Side-chain replacements in a minibinder against a Flavobacterium lipocalin-like protein

The target is a lipocalin-like domain-containing protein from Flavobacterium.

Target sequence: MKNVFKISVLAIAALFMVNCSDDDNSGGGSANGWSVGSTNYTTSVTQRFSTGDIENAVTAIDVTGGQANLNTAIIIFSEETGIAAGTYRIISETDGMLPDANEIMISAGTNYDEATGQYGTSYYPVSGQTVDATVTITGGKAKIVIPQINVTPIPLGSGTATTFSGTIIEQ

Starting binder sequence: DDDDDSERASFLRRLSSGFPPEVQRVILAHLLDDDDGDDDKSNEELIEAAVAALRRSGFKDRREIIEAAGLIAALFRLLRQ

Predicted complex (target, then binder):
Amino acid sequence: MKNVFKISVLAIAALFMVNCSDDDNSGGGSANGWSVGSTNYTTSVTQRFSTGDIENAVTAIDVTGGQANLNTAIIIFSEETGIAAGTYRIISETDGMLPDANEIMISAGTNYDEATGQYGTSYYPVSGQTVDATVTITGGKAKIVIPQINVTPIPLGSGTATTFSGTIIEQ
Amino acid sequence: DDDDDSERASFLRRLSSGFPPEVQRVILAHLLDDDDGDDDKSNEELIEAAVAALRRSGFKDRREIIEAAGLIAALFRLLRQ
Repeated sequence: MKNVFKISVLAIAALFMVNCSDDDNSGGGSANGWSVGSTNYTTSVTQRFSTGDIENAVTAIDVTGGQANLNTAIIIFSEETGIAAGTYRIISETDGMLPDANEIMISAGTNYDEATGQYGTSYYPVSGQTVDATVTITGGKAKIVIPQINVTPIPLGSGTATTFSGTIIEQ
Repeated sequence: DDDDDSERASFLRRLSSGFPPEVQRVILAHLLDDDDGDDDKSNEELIEAAVAALRRSGFKDRREIIEAAGLIAALFRLLRQ
């Protein structure tokens, strides 16, 4: 009976949070995280990745709070622009699926379901917004500032239309 | 002295248990270091292998692939710190 080790998941997540150590004083200058509606998430780590169709993406994951919630924010850049300093129009999936130069797409994953390997609800920007994100590069690392946008749950019915905002700082 | 590797393997297996078996095998094989020089594979190479496994396993919706790849990428970063 090895079920006794289920509690280790929470302990392991806490161990990965060693970098919360210096009392988060940098939070006073600039928060590193995002919000979906009234729920706030903290960036634990970031990682750049590609999928073949998507050449330049950044994922941020929140594993804080003693739960392995695995909530994510994914910022998708065009192949042509890459992850570079600039101003980016935030697009919806229905506006073009993949961002062009000077555009970004955003995905926020919530309610991860370990039984299916999928998020129960993912949020994507609604169409018709004219909101821009700003990216600065310092030492090769991006700071991505996303003003509040309206987002819709996918699949419909898994959640309620709400908002997203965030500042994602690569580590 | 298998216990640390077994605990790490059990943790990763639990977090990835919803993925198709081929995807799980890629995650476990590349996250649990070999004691040779194979630990110098970049996270990009590991993520590419995982994405290829997702596609072979029937993940065809772009949203599903992006979301799974982003999670896997973050997990590789967490576990290789």

All structures and outcomes here are computed predictions for the binding interface, not measurements.

Q: In the binder's fourth helix, what happens with Glu67 to Asp and Ala69 to Thr?

A: The pair scores far below the starting design. Asp67 keeps the hydrogen bonds to target Ser122 and Tyr124 and adds Ser107, while Thr69 still rests on target Phe49. However, the binder shifts, and its Arg55 and Arg62 lose their salt bridges to target Asp53. A shorter acid or a branched threonine may force that movement. The start remains the working design.

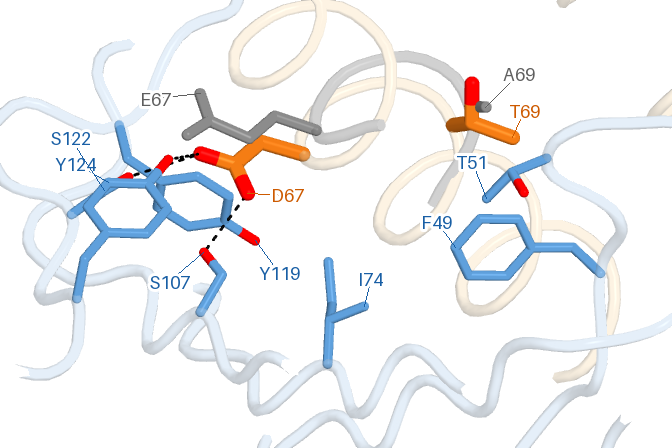
Glu67 to Asp and Ala69 to Thr near target Phe49, Ser122 and Tyr124, with old side chains gray, new ones orange and target residues blue. In every panel, a dashed line is a polar contact in that particular model; the text goes by what most predictions agree on, which may be fewer bonds.

Q: What does Asn43 to Lys do in the binder's third helix?

A: It is predicted to be neutral and is not kept. Asparagine hydrogen-bonds to target Gln47, whereas the longer lysine lies against Gln47 and bonds to the backbone of target Arg48, apparently an even trade.

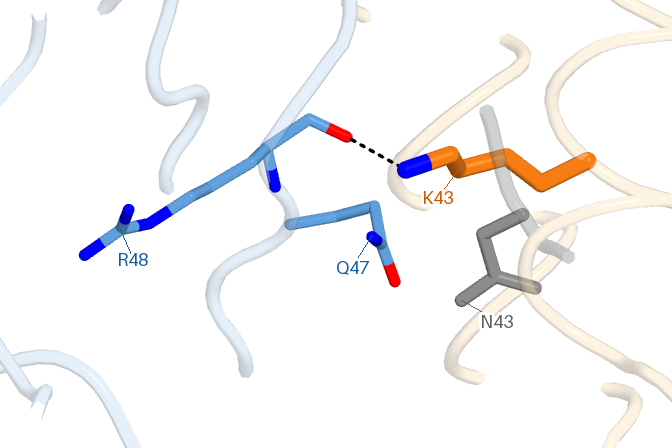
Asn43 to Lys beside target Gln47 and Arg48.

Q: How does the binder fare with Arg55 to Thr in helix 3 and Ala74 to Met in helix 4?

A: Predicted affinity falls sharply. Arg55 pairs with target Asp53 and bonds to the backbone of target Thr51; the short, uncharged threonine does neither. Ala74 touches target Ile61, while methionine also spreads onto Val45, Thr46, Gln47 and Thr59. The binder shifts, losing the bond from its Gly70 backbone to Thr59. Lost charge pairing, crowding or both could be responsible.

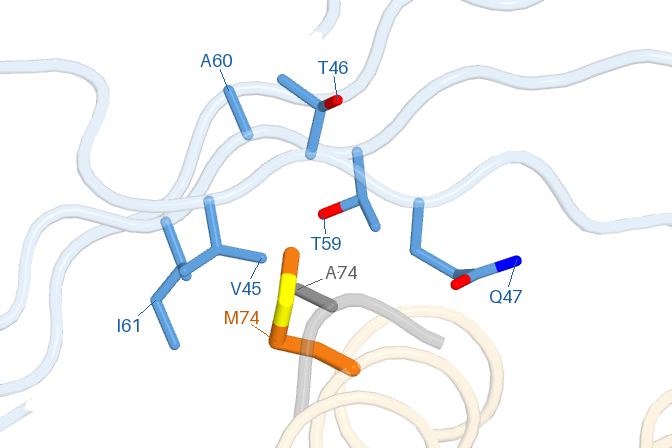
Ala74 to Met among target Val45, Thr46, Gln47, Thr59 and Ile61.

Q: And with Val51 to Leu in helix 3 and Arg77 to Leu in helix 4?

A: This is expected to be a much weaker binder. The leucines keep their predecessors' partners, target Thr51 for position 51 and target Val45 and Gln47 for position 77. Yet binder Arg55 lets go of target Thr51 and Asp53, perhaps because the larger Leu51 disturbs that end of the helix.

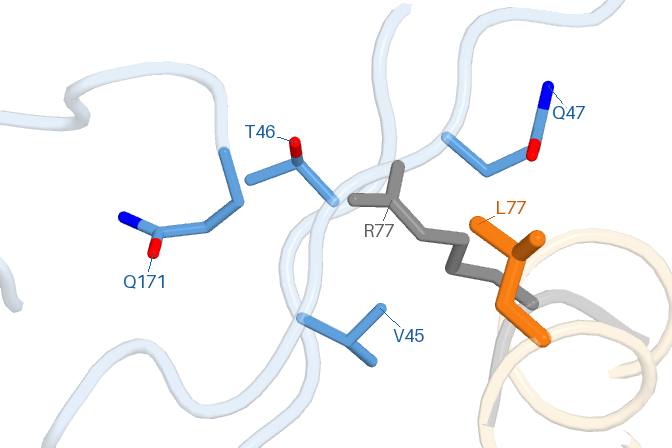
Arg77 to Leu near target Val45 and Gln47.

Q: What comes of Val51 to Ser together with Glu67 to Tyr?

A: The combination is predicted to be harmful. Ser51 hydrogen-bonds to target Thr51 where valine packed. Tyr67 trades the bonds to target Ser122 and Tyr124 for broad packing on these and neighbors such as Ile74 and Tyr119, plus bonds to Ser107 and the Ala108 backbone. Salt bridges from binder Arg14 to target Glu114 and binder Arg55 to target Asp53 disappear, which may outweigh the added contact.

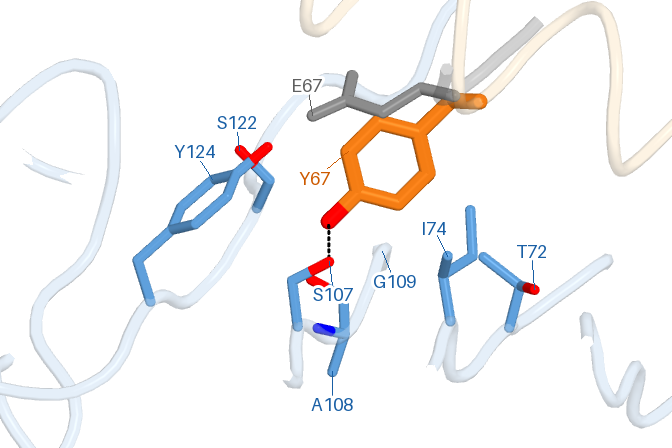
Glu67 to Tyr among target Ile74, Ser107, Ala108, Ser122 and Tyr124.

Q: What about Gly18 to Lys, in the loop after the binder's first helix, with Ala74 to Gly?

A: The variant scores below the working design. Gly18 makes a backbone-to-backbone hydrogen bond with target Glu114. Lysine only leans on that residue, and binder Arg14 loses its salt bridge there. Gly74 lacks the methyl group that rested on target Ile61, and glycine tends to destabilize helices, so either replacement could be costly.

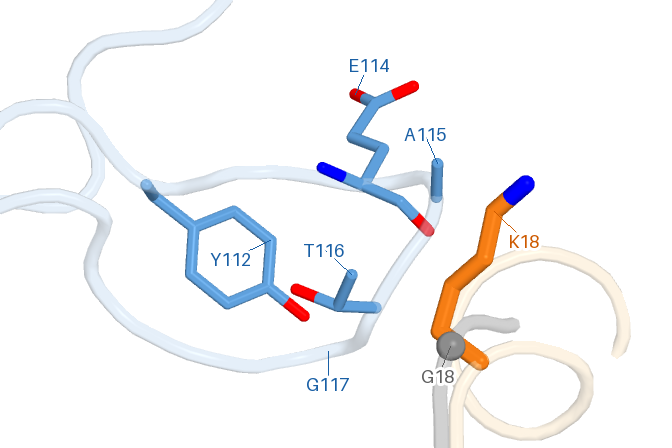
Gly18 to Lys beside the target loop containing Tyr112 and Glu114.

Q: Suppose Ala74 to Gly is paired with Val51 to Ala?

A: Predicted affinity falls. Ala51 still meets target Thr51 with a smaller side chain, while Gly74 only grazes target Ile61 and its neighbors. Both remove nonpolar surface, which probably loosens the fit.

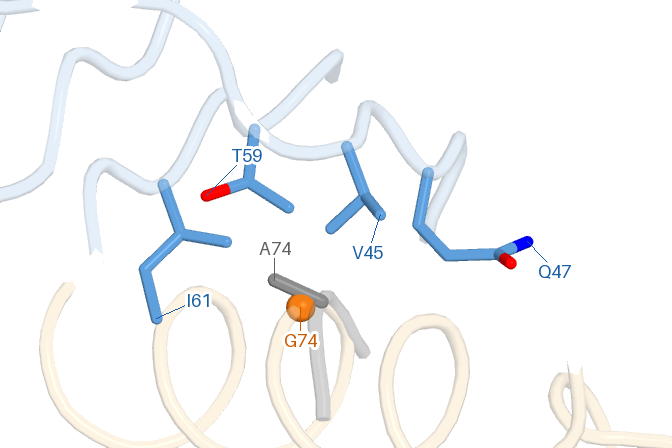
Ala74 to Gly facing target Val45, Gln47, Thr59 and Ile61.

Q: What is the effect of Val51 to Lys with Ile65 to Lys, in helices 3 and 4?

A: It is predicted to be strongly deleterious. Both original residues pack against target Thr51. Lys51 instead bonds to target Ser50, Lys65 finds no lasting partner, and binder Arg55 and Arg62 both release target Asp53. Charged side chains seem poorly suited to this nonpolar contact.

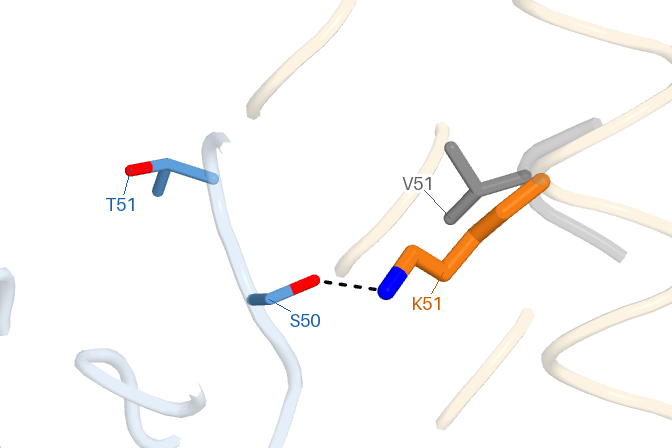
Val51 to Lys beside target Ser50 and Thr51.

Q: How does Ala74 to Leu do on its own?

A: A weaker binder is expected. Leucine extends from target Ile61 to Val45, Thr46 and Thr59, but binder Arg55 and Ile65 lose target Thr51, and binder Arg62 loses target Asp53. The bulk probably props the helix away from the target. Together with the methionine and glycine variants, this suggests that alanine is about the size that fits.

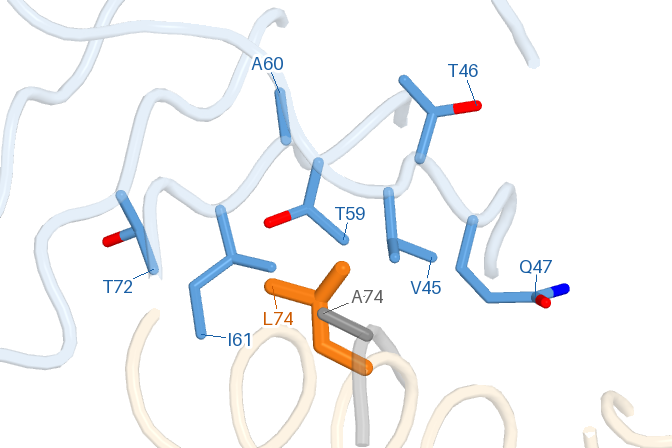
Ala74 to Leu against target Val45, Thr46, Thr59 and Ile61.

Q: What follows from Asn43 to Thr with Gly70 to Tyr, in the middle of helix 4?

A: This pair scores far below the working design. Originally Asn43 bonds to target Gln47 and the Gly70 backbone to target Thr59. The variant cannot be placed reliably on the target, so its contacts are unknown. A ring where there was no side chain is a plausible obstacle, though this trial does not isolate it.

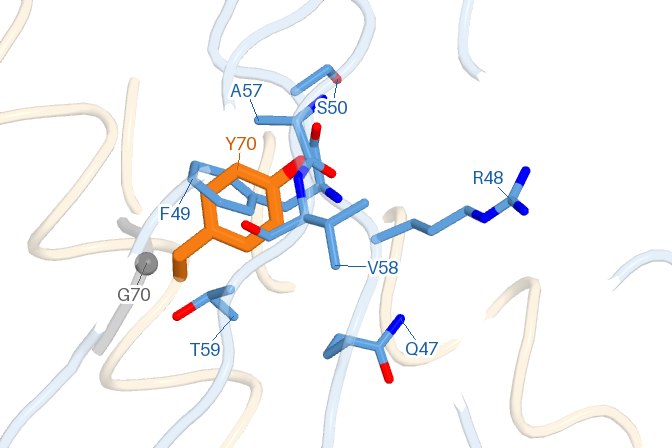
Gly70 to Tyr, laid onto the earlier design's pose, near target Gln47, Phe49 and Thr59.

Q: How about Leu15 to Ala in helix 1 and Glu64 to Arg in helix 4?

A: Predicted affinity rises, and both replacements enter the working design. Position 15 bonds to target Tyr112 through its backbone, which alanine preserves. Glu64 hardly reaches target Gln118, whereas arginine packs against it and hydrogen-bonds to it and to the backbone of target Tyr119. Removing an acid near this acidic target may also help, but neither replacement can be credited alone.

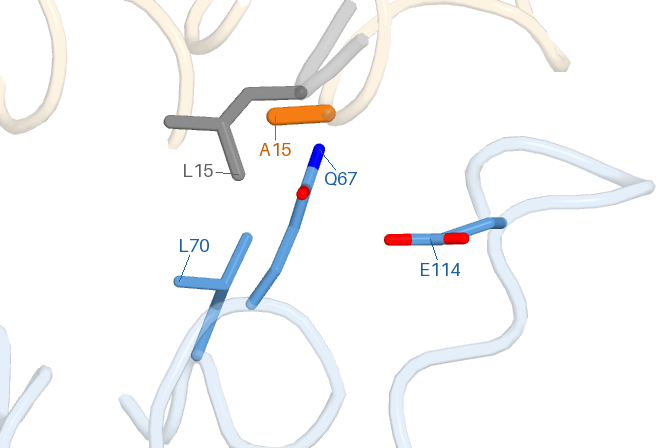
Leu15 to Ala near target Gln67, Leu70 and Glu114.

Q: What do Asp2 to Glu, near the binder's N-terminus, and Ile47 to Pro, in helix 3, bring?

A: They are predicted to be very harmful together. Neither acid at position 2 holds the target. Ile47 only brushes target Ser50, and proline makes no stable contact. Proline lacks the backbone NH that a helix needs, so it may distort helix 3, which would fit the loss of binder Arg55's salt bridge to target Asp53.

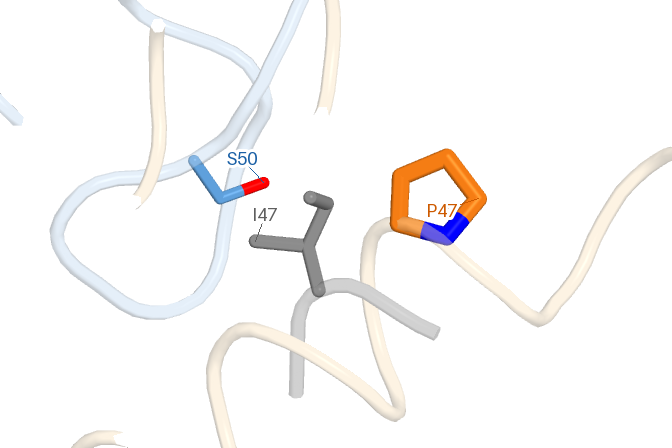
Ile47 to Pro near target Ser50.

Q: What does Glu7 to Asp do in helix 1?

A: It is predicted to be harmless, and Glu7 stays. Neither residue engages the target consistently, and the charge is conserved. Binder Arg14 slips off target Gln67 without evident cost.

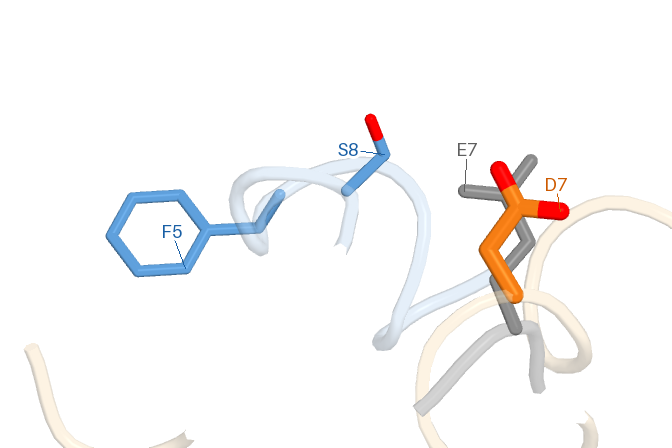
Glu7 to Asp, shown with target Phe5 and Ser8.

Q: What happens with Arg64 to Leu?

A: The variant scores level with the working design, which keeps arginine. Leucine still packs on target Gln118 but cannot hydrogen-bond to it or to target Tyr119. Those bonds therefore look dispensable. The earlier gain may owe more to packing, to removing the glutamate or to binder Ala15.

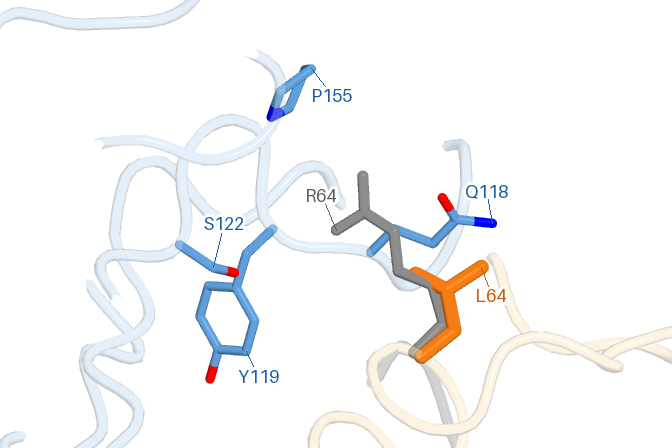
Arg64 to Leu beside target Gln118 and Tyr119.

Q: And Ile66 to Leu, in helix 4?

A: Predicted affinity holds steady, and isoleucine is retained. Both side chains sit on target Ile74 and Ile76, with leucine exchanging target Ile54 for Phe49. This hydrophobic patch seems to accept either shape.

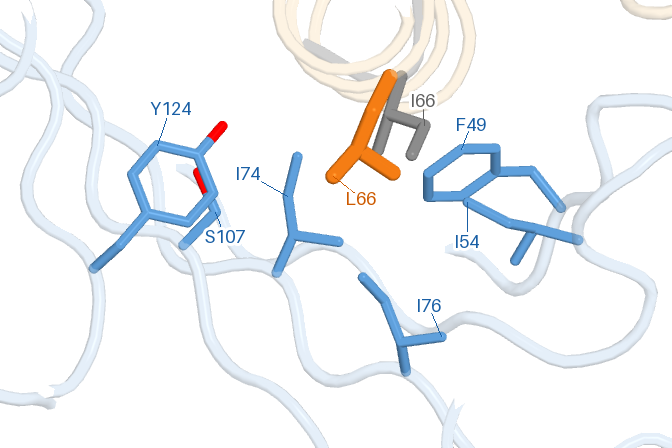
Ile66 to Leu among target Phe49, Ile54, Ile74 and Ile76.

Q: What does Gly70 to Tyr do alone?

A: The result is expected to be a far weaker binder. Gly70 lies just off target Phe49, Thr59 and Ile74, and with tyrosine no dependable binding position emerges. This replacement is thus enough to cause a large predicted loss, probably because the helix runs too close to the target's strands to admit a ring.

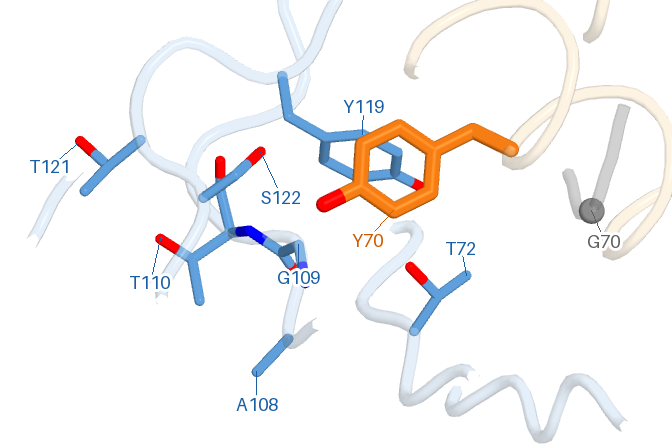
Gly70 to Tyr, laid onto the earlier design's pose, near target Thr72, Gly109, Tyr119 and Ser122.

Q: How does Asn43 to Leu fare?

A: It is predicted to be beneficial and joins the working design. By now Asn43 packs on target Gln47 without its original hydrogen bond. Leucine keeps that packing, while binder Ile47 gains target Thr51 and binder Gln81 leaves target Val45. A nonpolar, helix-favoring residue may seat helix 3 better, an advantage the charged lysine did not show.

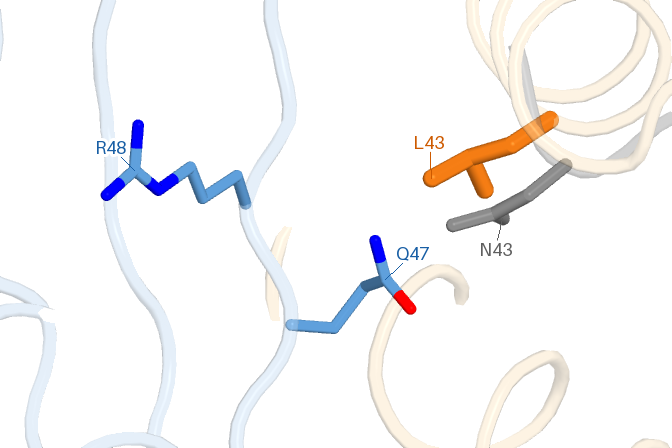
Asn43 to Leu beside target Gln47 and Arg48.

Q: What is the effect of Glu67 to Gln?

A: It is predicted to be neutral, so glutamate stays. Glutamine keeps the packing on target Tyr119 and the hydrogen bond to Ser122, but drops the bond to Tyr124. Length and polarity may matter more here than charge.

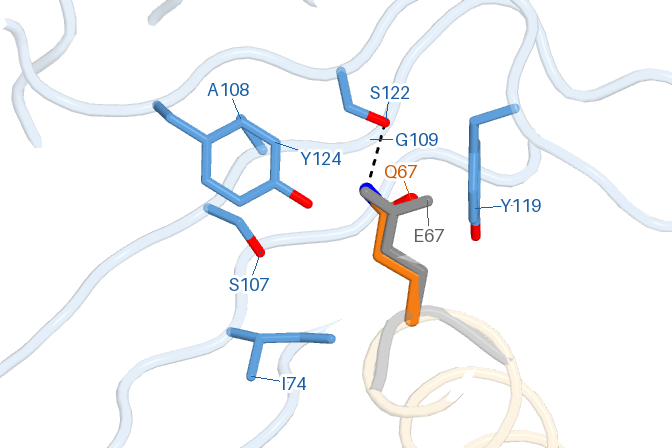
Glu67 to Gln among target Tyr119, Ser122 and Tyr124.

The best design overall carries Leu15 to Ala, Asn43 to Leu and Glu64 to Arg. It scores above the start, and its interface is predicted with confidence.

Final binder sequence: DDDDDSERASFLRRASSGFPPEVQRVILAHLLDDDDGDDDKSLEELIEAAVAALRRSGFKDRRRIIEAAGLIAALFRLLRQ

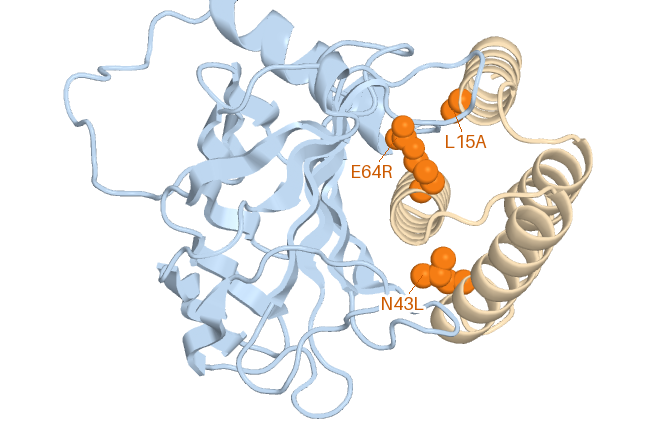
The whole final complex, with the target pale blue, the binder pale orange and side chains that differ from the start as orange spheres.

Against this target, the predictions favor a fourth helix lying close to the strands. That means small binder residues along the contact face, with Gly70 at target Thr59, Ala74 on target Ile61, and Ala69 and Ala73 on target Phe49. Binder position 66 takes isoleucine or leucine against target Ile74 and Ile76, and position 67 takes glutamate or glutamine toward target Ser122. At position 64, arginine and leucine serve equally against target Gln118. Binder Arg63, Leu71 and Leu78 also contact the target but were never varied.

On helix 3, the predictions favor Leu43 against target Gln47, Val51 against target Thr51, and Arg55 paired with target Asp53. Every variant that loses this salt bridge scores lower, although the evidence for positions 51 and 55 comes only from paired replacements. The binder's backbone at positions 15 and 18 holds target Tyr112 and Glu114.

The clearest thing to avoid is bulk at binder positions 70 and 74. Paired trials also argue against glycine at 74, lysines at 51 and 65, and proline within helix 3. Extra local contacts are not predicted to pay when they come at the expense of the fit elsewhere.